# Minibinder design against a molybdopterin synthase sulfur carrier subunit

The target is the molybdopterin synthase sulfur carrier subunit from Phycisphaerae bacterium.

Target sequence: MAEDKLSCKVLFFAAAAEAVGEREQTITVGIGSTVADVFDHFASMHTALTSLQQTCAFAIDEKLVHIDTEVTDGCTMAVLPPVSGG

Starting binder: SFDFEEAFERARDEILERVLESDAFRERFPDLDEEELERLARRALEKLYEVMSRYRDEFKSERMLSIIMVAGFLQAANGDDPEEAVEEYLEELR

Predicted complex (target, then binder):
């Protein structure tokens, strides 16, 4: 029997894509996991992401969310860092 | 067919709803009451409209527009010019 887990696709943009080295990854997390939990997982593997968390915007299925929002099975989460002007 | 104005209005309304319902967004602007926060968000979205409408012909889908709105909203709400973010995300989403 499958554990209580969710599948989430994560899209990395701009500096986040540079930090991870990929633009897209899929993750399996426990039910009740939040945007913050998903982000922290990738930050544990890619330390350059750690400094971005407080400045990124986040979306689930193209809608603005905050870091305490729970992810849902089959959702797409976007990590959207700010882009500095010249 | 894609309609920039309709898509912008839907994304704008969704962002406003999220901002006004979320304690986390109030925590980002702790000196503002609810009315001030709504005015800030509306001003940010007006700035985004001004910028994004200059690139109207480059938006090809509601998905593209919605992502760029989210990406630019927080920068605009913080008082930064969102134009370079709009340009960068348009290029990434082509």
């Amino acid at each position: 029997m499958a554990e209580d887990k969710l599948s989430c696709k994560v899209l990395f943009f701009a500096a986040a894509a540079e930090a991870v080295g990929e633009r897209e990854q899929t993750i399996t997390v426990g039910i009740g996991s939040t945007v913050a939990d998903v982000f922290d997982h990738f930050a544990s593997m890619h330390t350059a992401l750690t400094s971005l968390q407080q400045t990124c915007a986040f979306a689930i299925d193209e809608k603005l969310v905050h870091i305490d929002t729970e992810v849902t099975d089959g959702c797409t989460m976007a990590v959207l860092p700010p882009v500095s002007g010249g | 067919s894609f309609d920039f104005e309709e898509a912008f209005e839907r994304a704008r309304d969704e962002i406003l709803e999220r901002v006004l319902e979320s304690d986390a967004f109030r925590e980002r602007f702790p000196d503002l009451d609810e009315e001030e926060l709504e005015r800030l968000a509306r001003r940010a979205l007006e700035k985004l409209y001004e910028v994004m409408s200059r690139y109207r012909d480059e938006f090809k889908s509601e998905r593209m527009l919605s992502i760029i709105m989210v990406a630019g909203f927080l920068q605009a709400a913080n008082g930064d010019d969102p134009e370079e973010a709009v340009e960068e995300y348009l290029e990434e989403l082509r």

All structures and effects on binding described here were computed, not measured in an experiment.

## Binder helix 5 and the loop near target His66

Round 1 made Y89L, and predicted affinity was much lower. Binder Tyr89, in helix 5, had packed against target Phe13, Leu80 and Val83 and hydrogen-bonded to the Pro81 backbone. Leucine has neither the ring nor the hydroxyl, which may explain why no reliable bound model emerged.

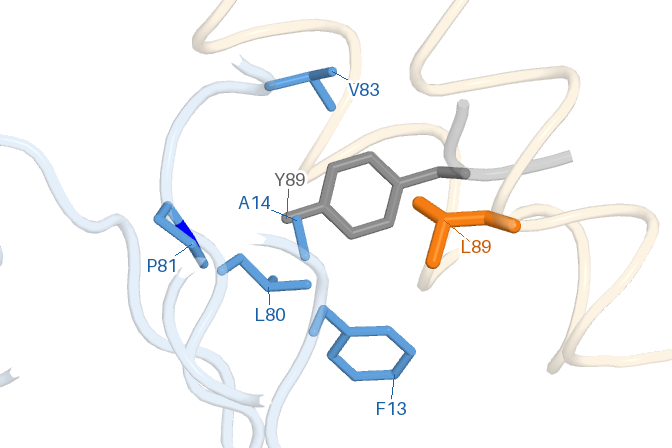
Y89L near target Phe13, Leu80, Pro81 and Val83, with the old side chain gray, the new one orange and target residues blue. Each close-up shows one of several predicted models, with close polar atoms joined by dashes; a bond that most other predictions lack is treated as absent in the text.

In round 2, S22D was predicted to be tolerated, with essentially no difference. The binder's loop serine had only grazed target His66, and aspartate grazed His66 and Thr69. The starting design remained the template, the best design so far.

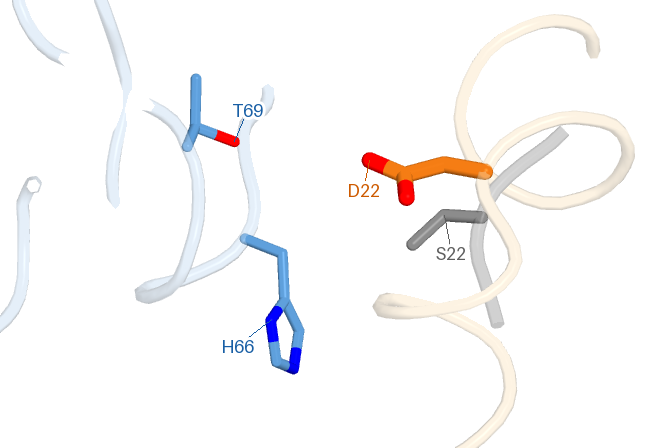
S22D beside target His66 and Thr69.

Round 3 combined S22T+Y89F+L93V and was computed to be unfavorable. Binder Thr22 had no steady contact, while Val93 still packed on target Phe13. Phe89 kept the tyrosine's packing partners but lost the hydrogen bond to target Pro81. That loss is a plausible cause, though the changes cannot be separated.

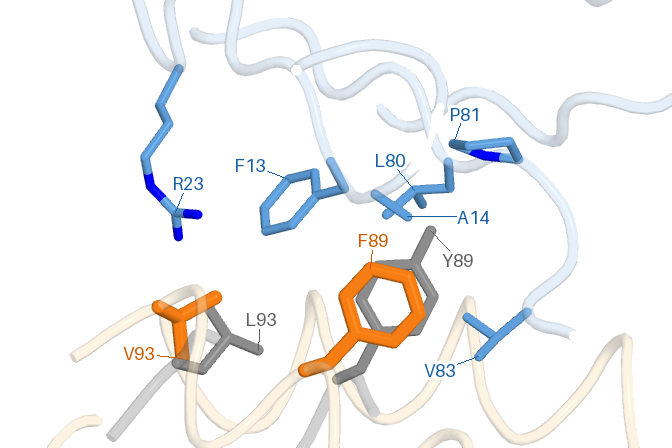
Y89F and L93V near target Phe13, Leu80, Pro81 and Val83.

## Around target Lys63 and Leu64

With V70I in round 4, predicted affinity was much higher. Binder Val70, in helix 4, had packed on target Leu64 and Leu80. Isoleucine kept both and also reached Lys63, as did binder Arg18. The extra carbon probably filled this largely hydrophobic site more snugly. This became the template.

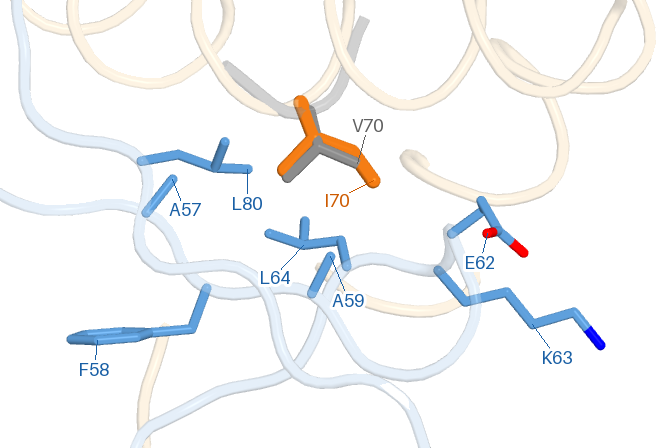
V70I among target Ala59, Lys63, Leu64 and Leu80.

Round 5 tried R18L, which was predicted to be very damaging. Binder Arg18, in helix 1, had packed on target Lys63 and Leu64, despite the lysine's like charge. Leucine touched Leu64 and Val65 instead. Neither removing the repulsion nor new packing elsewhere (binder Ile67 on target Phe13, binder Leu74 on target Cys56) made up for the arginine.

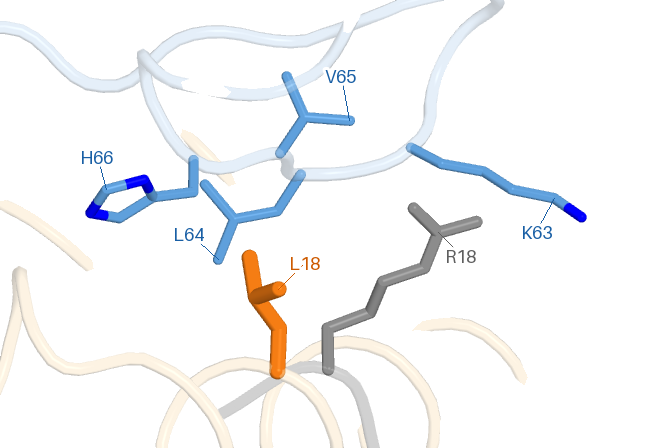
R18L beside target Lys63, Leu64 and Val65.

The round 6 variant, R18L+D80G+D81N, was expected to be a far weaker binder. Besides Arg18, it replaced two binder loop residues: Asp80, which had packed on target Gly86, and Asp81, which had brushed it. The complex could not be modelled with confidence. R18L had been costly alone, but the loop changes may have contributed.

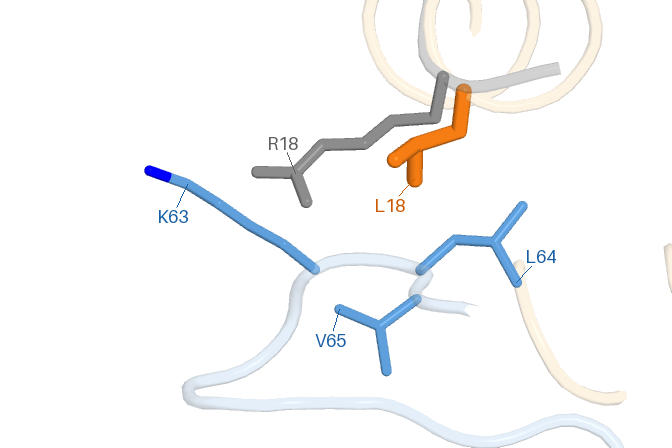
R18L near target Lys63, Leu64 and Val65, with the variant laid onto the earlier design's pose.

R18W, in round 7, was computed to be strongly unfavorable. Tryptophan kept the packing on target Leu64 but lost Lys63. Taken with leucine, this suggests that the site suits arginine's long, flexible chain and polar tip better than hydrophobic bulk.

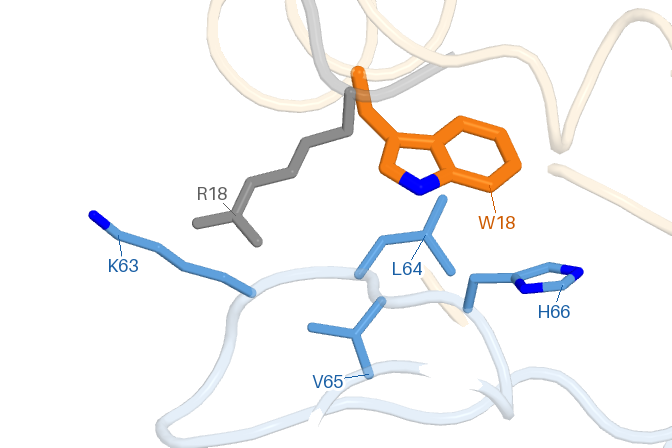
R18W beside target Lys63, Leu64 and Val65.

## Binder helices 4 and 5

Round 8 introduced E92I, and predicted affinity fell sharply. Binder Glu92, in helix 5, had packed on target Phe13, hydrogen-bonded to the Ala14 backbone and formed a salt bridge with Arg23. Isoleucine retained only the packing, so the polar interactions were probably what mattered.

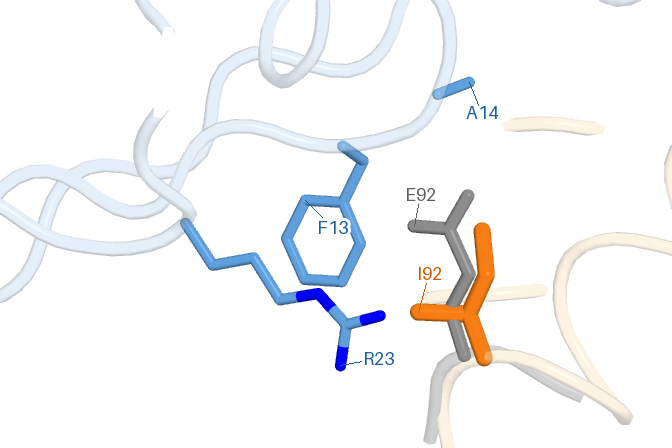
E92I near target Phe13, Ala14 and Arg23.

In round 9, I70W+E88R+Y89N was predicted to be severely damaging. It replaced binder Ile70 and Tyr89 along with Glu88, which had rested on target Val83, and gave no trustworthy bound arrangement. Tryptophan may have crowded the isoleucine's site, and asparagine lacks the tyrosine's ring, but the blame cannot be assigned.

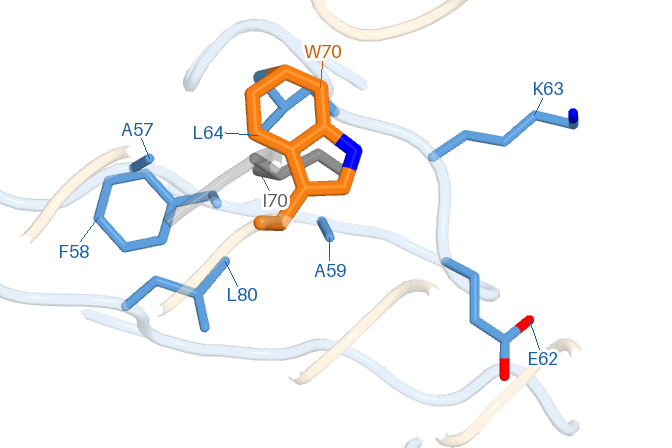
I70W among target Ala59, Lys63, Leu64 and Leu80.

S66D left predicted affinity about level in round 10 and was not kept. At this position in binder helix 4, both serine and aspartate made only glancing contact with target Glu62, perhaps too little for the added negative charge to matter.

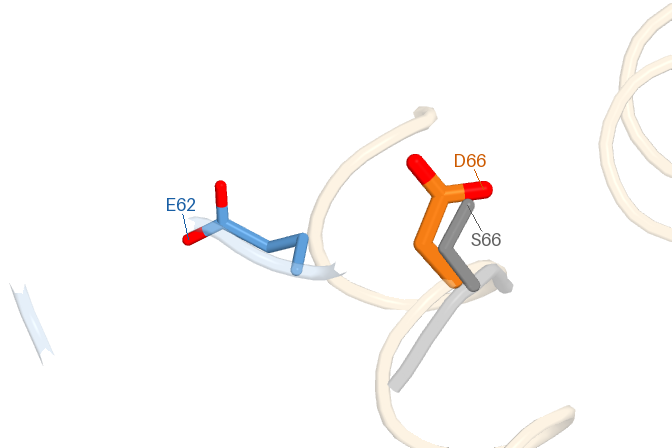
S66D beside target Glu62.

Round 11 brought F73M+L74I+E92R, and predicted affinity was lower. In binder helix 4, Met73 still skimmed target Leu64 and Ile74 still packed on Ala57. Arg92 kept the packing on target Phe13 and hydrogen-bonded to the Phe12 and Arg23 backbones, but lost the Ala14 bond and put a like charge beside Arg23. That reversal may have outweighed gains elsewhere, including a salt bridge from binder Glu14 to target Lys63.

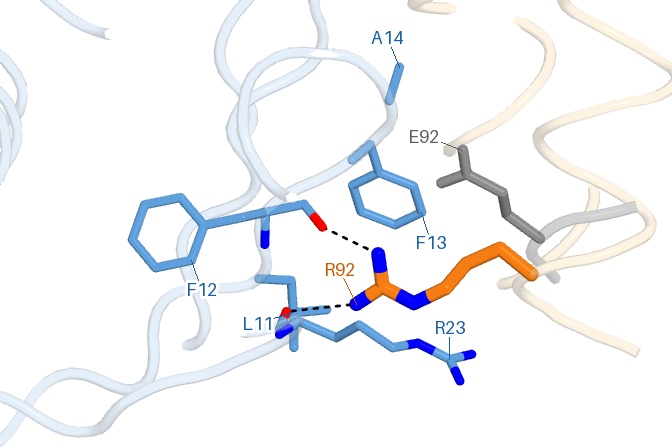
E92R near target Phe12, Phe13, Ala14 and Arg23.

Round 12's S22M+R63E+E92V was expected to bind much more weakly. Binder Ser22 had hydrogen-bonded to target His66 in this template, whereas methionine packed on His66 and Leu64. Binder Arg63, in helix 4, lost its salt bridge to target Glu62 on becoming an acid itself. Val92 kept only the packing on target Phe13, echoing round 8, though any of these losses could have contributed.

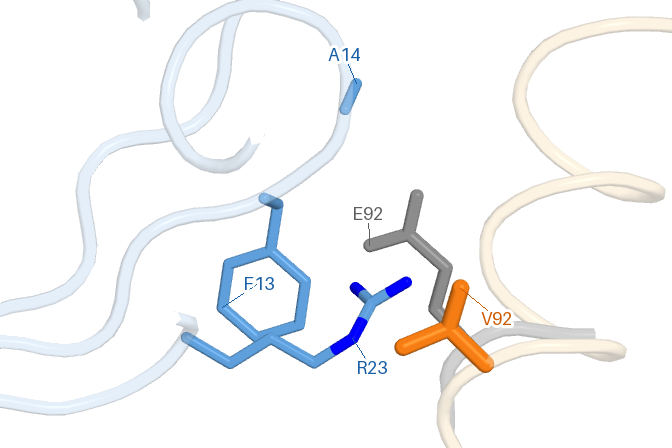
E92V near target Phe13, Ala14 and Arg23.

For Y89I in round 13, predicted affinity was far lower. As with leucine, no dependable complex was obtained. An aliphatic side chain apparently could not reproduce the tyrosine's reach across target Phe13, Leu80 and Val83 or its bond to Pro81.

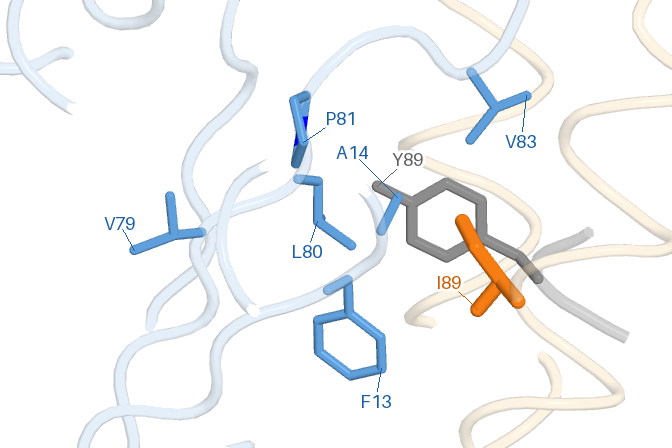
Y89I near target Phe13, Leu80, Pro81 and Val83.

Round 14 made I67V, computed to be highly unfavorable. Both side chains packed on target Glu62 from binder helix 4, although binder Arg18 lost its contact with target Lys63. The contacts do not explain so large an effect.

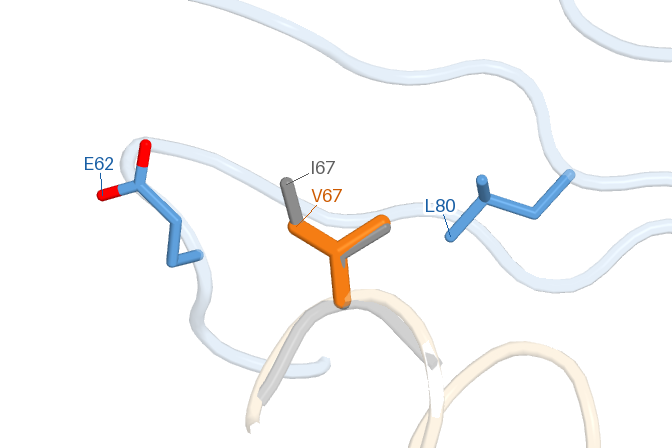
I67V near target Glu62 and Leu80.

Y89R, in round 15, was predicted to be very damaging, and the binder again could not be placed reliably. Arginine is long and can donate hydrogen bonds, but its charge probably suited the nonpolar patch of target Phe13, Leu80 and Val83 poorly.

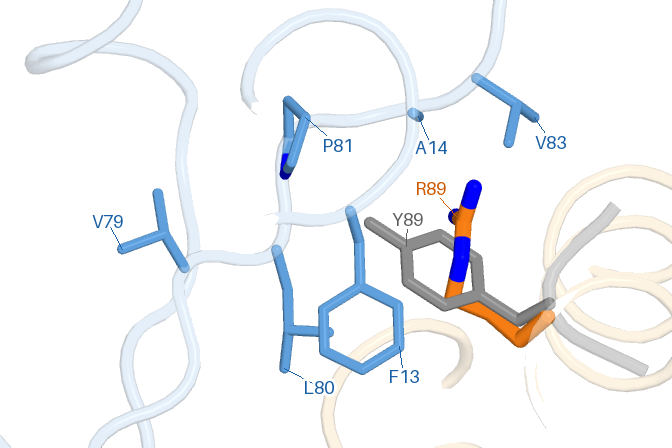
Y89R near target Phe13, Leu80, Pro81 and Val83.

## The edges of the interface

Round 16 combined S22D+R63K+M69L, which was predicted to be advantageous and became the template. Binder Asp22 only brushed target His66, where serine had made a hydrogen bond. Binder Lys63 packed on target Glu62 without the arginine's salt bridge, and binder position 69, in helix 4, had no steady contact before or after. Packing of binder Arg18 on target Lys63 and of binder Glu92 on target Phe13 also disappeared. The contacts leave this gain unexplained.

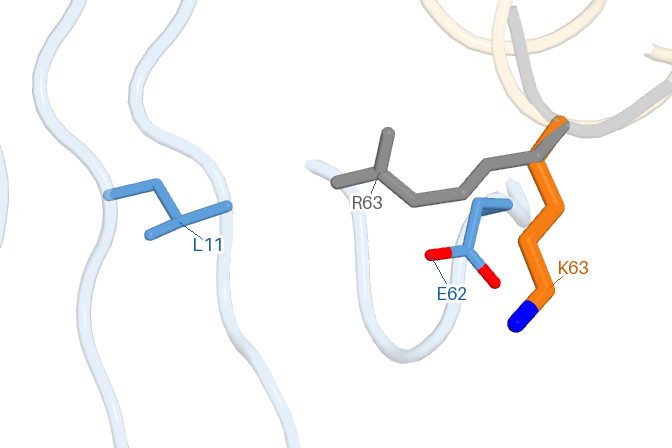
R63K near target Leu11 and Glu62.

With L74N+D81N+E88R in round 17, predicted affinity was higher, and all three changes were carried forward. Binder Asn74 kept leucine's packing on target Ala57 and added hydrogen bonds to the Thr55 and Leu80 backbones, while binder Asn78 also bonded to the Thr55 backbone. Binder Arg88 kept the contact with target Val83, added Ala14 and formed a salt bridge with Glu18. Binder position 81 stayed clear of the target.

The new polar contacts plausibly outweighed the losses, which included binder Glu84's hydrogen bond to target Gly85 and binder Ala85's packing on target Val83. No single change can be credited.

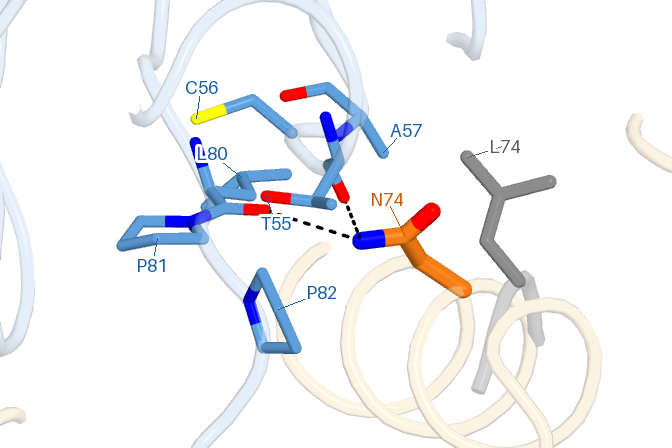
L74N near target Thr55, Ala57 and Leu80.

In round 18, F25L was predicted to be neutral, and the template stayed as it was. Binder Phe25, in helix 2, had packed on target Leu64, Val65 and His66, whereas leucine made no lasting contact. Binder Ala24 also left target His66, while binder Asn78 gained packing on target Pro82. This edge may contribute less than its contacts suggest.

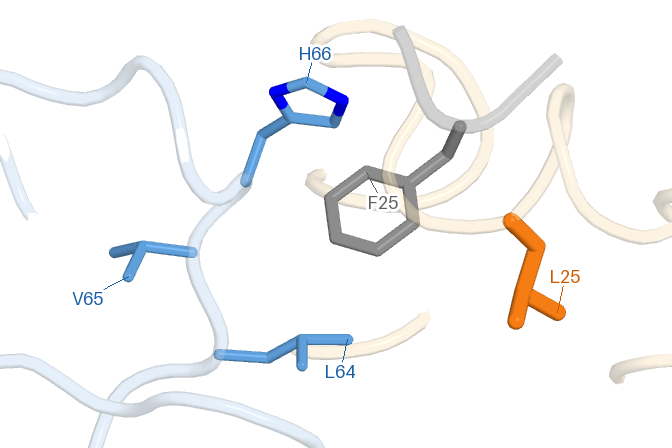
F25L beside target Leu64, Val65 and His66.

## What the target wants from a binder

The best design came from round 17 and carried S22D+R63K+M69L+V70I+L74N+D81N+E88R. Its predicted affinity was much higher than that of the starting design, and its interface was modelled with confidence.

Final binder: SFDFEEAFERARDEILERVLEDDAFRERFPDLDEEELERLARRALEKLYEVMSRYRDEFKSEKMLSIILIAGFNQAANGDNPEEAVERYLEELR

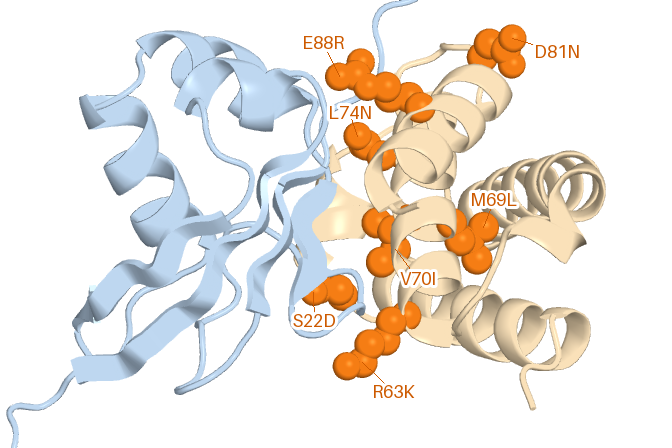
The final complex, with the target pale blue, the binder pale orange and side chains that differ from the start shown as orange spheres.

The predictions favor tyrosine at binder position 89, covering target Phe13, Leu80 and Val83 and bonding to the Pro81 backbone. They also favor isoleucine at binder position 70, against target Leu64 and Leu80, and at 67, beside target Glu62.

Around that packing, the models prefer polar partners: binder Glu92 for target Arg23 and the Ala14 backbone, and binder Arg18 for target Leu64, whose backbone it hydrogen-bonded in the final model. Binder Asn74, reaching target backbone groups, and Arg88, paired with target Glu18, were favorable as part of a group. Binder positions 22, 25 and 66 tolerated the single changes tried.

The predictions argue against non-aromatic residues at binder position 89, hydrophobic replacements at 18 or 92, and shortening Ile67. Putting like charges opposite target Arg23 or Glu62 at binder positions 92 or 63 also looked unfavorable, though both were tried only in combinations.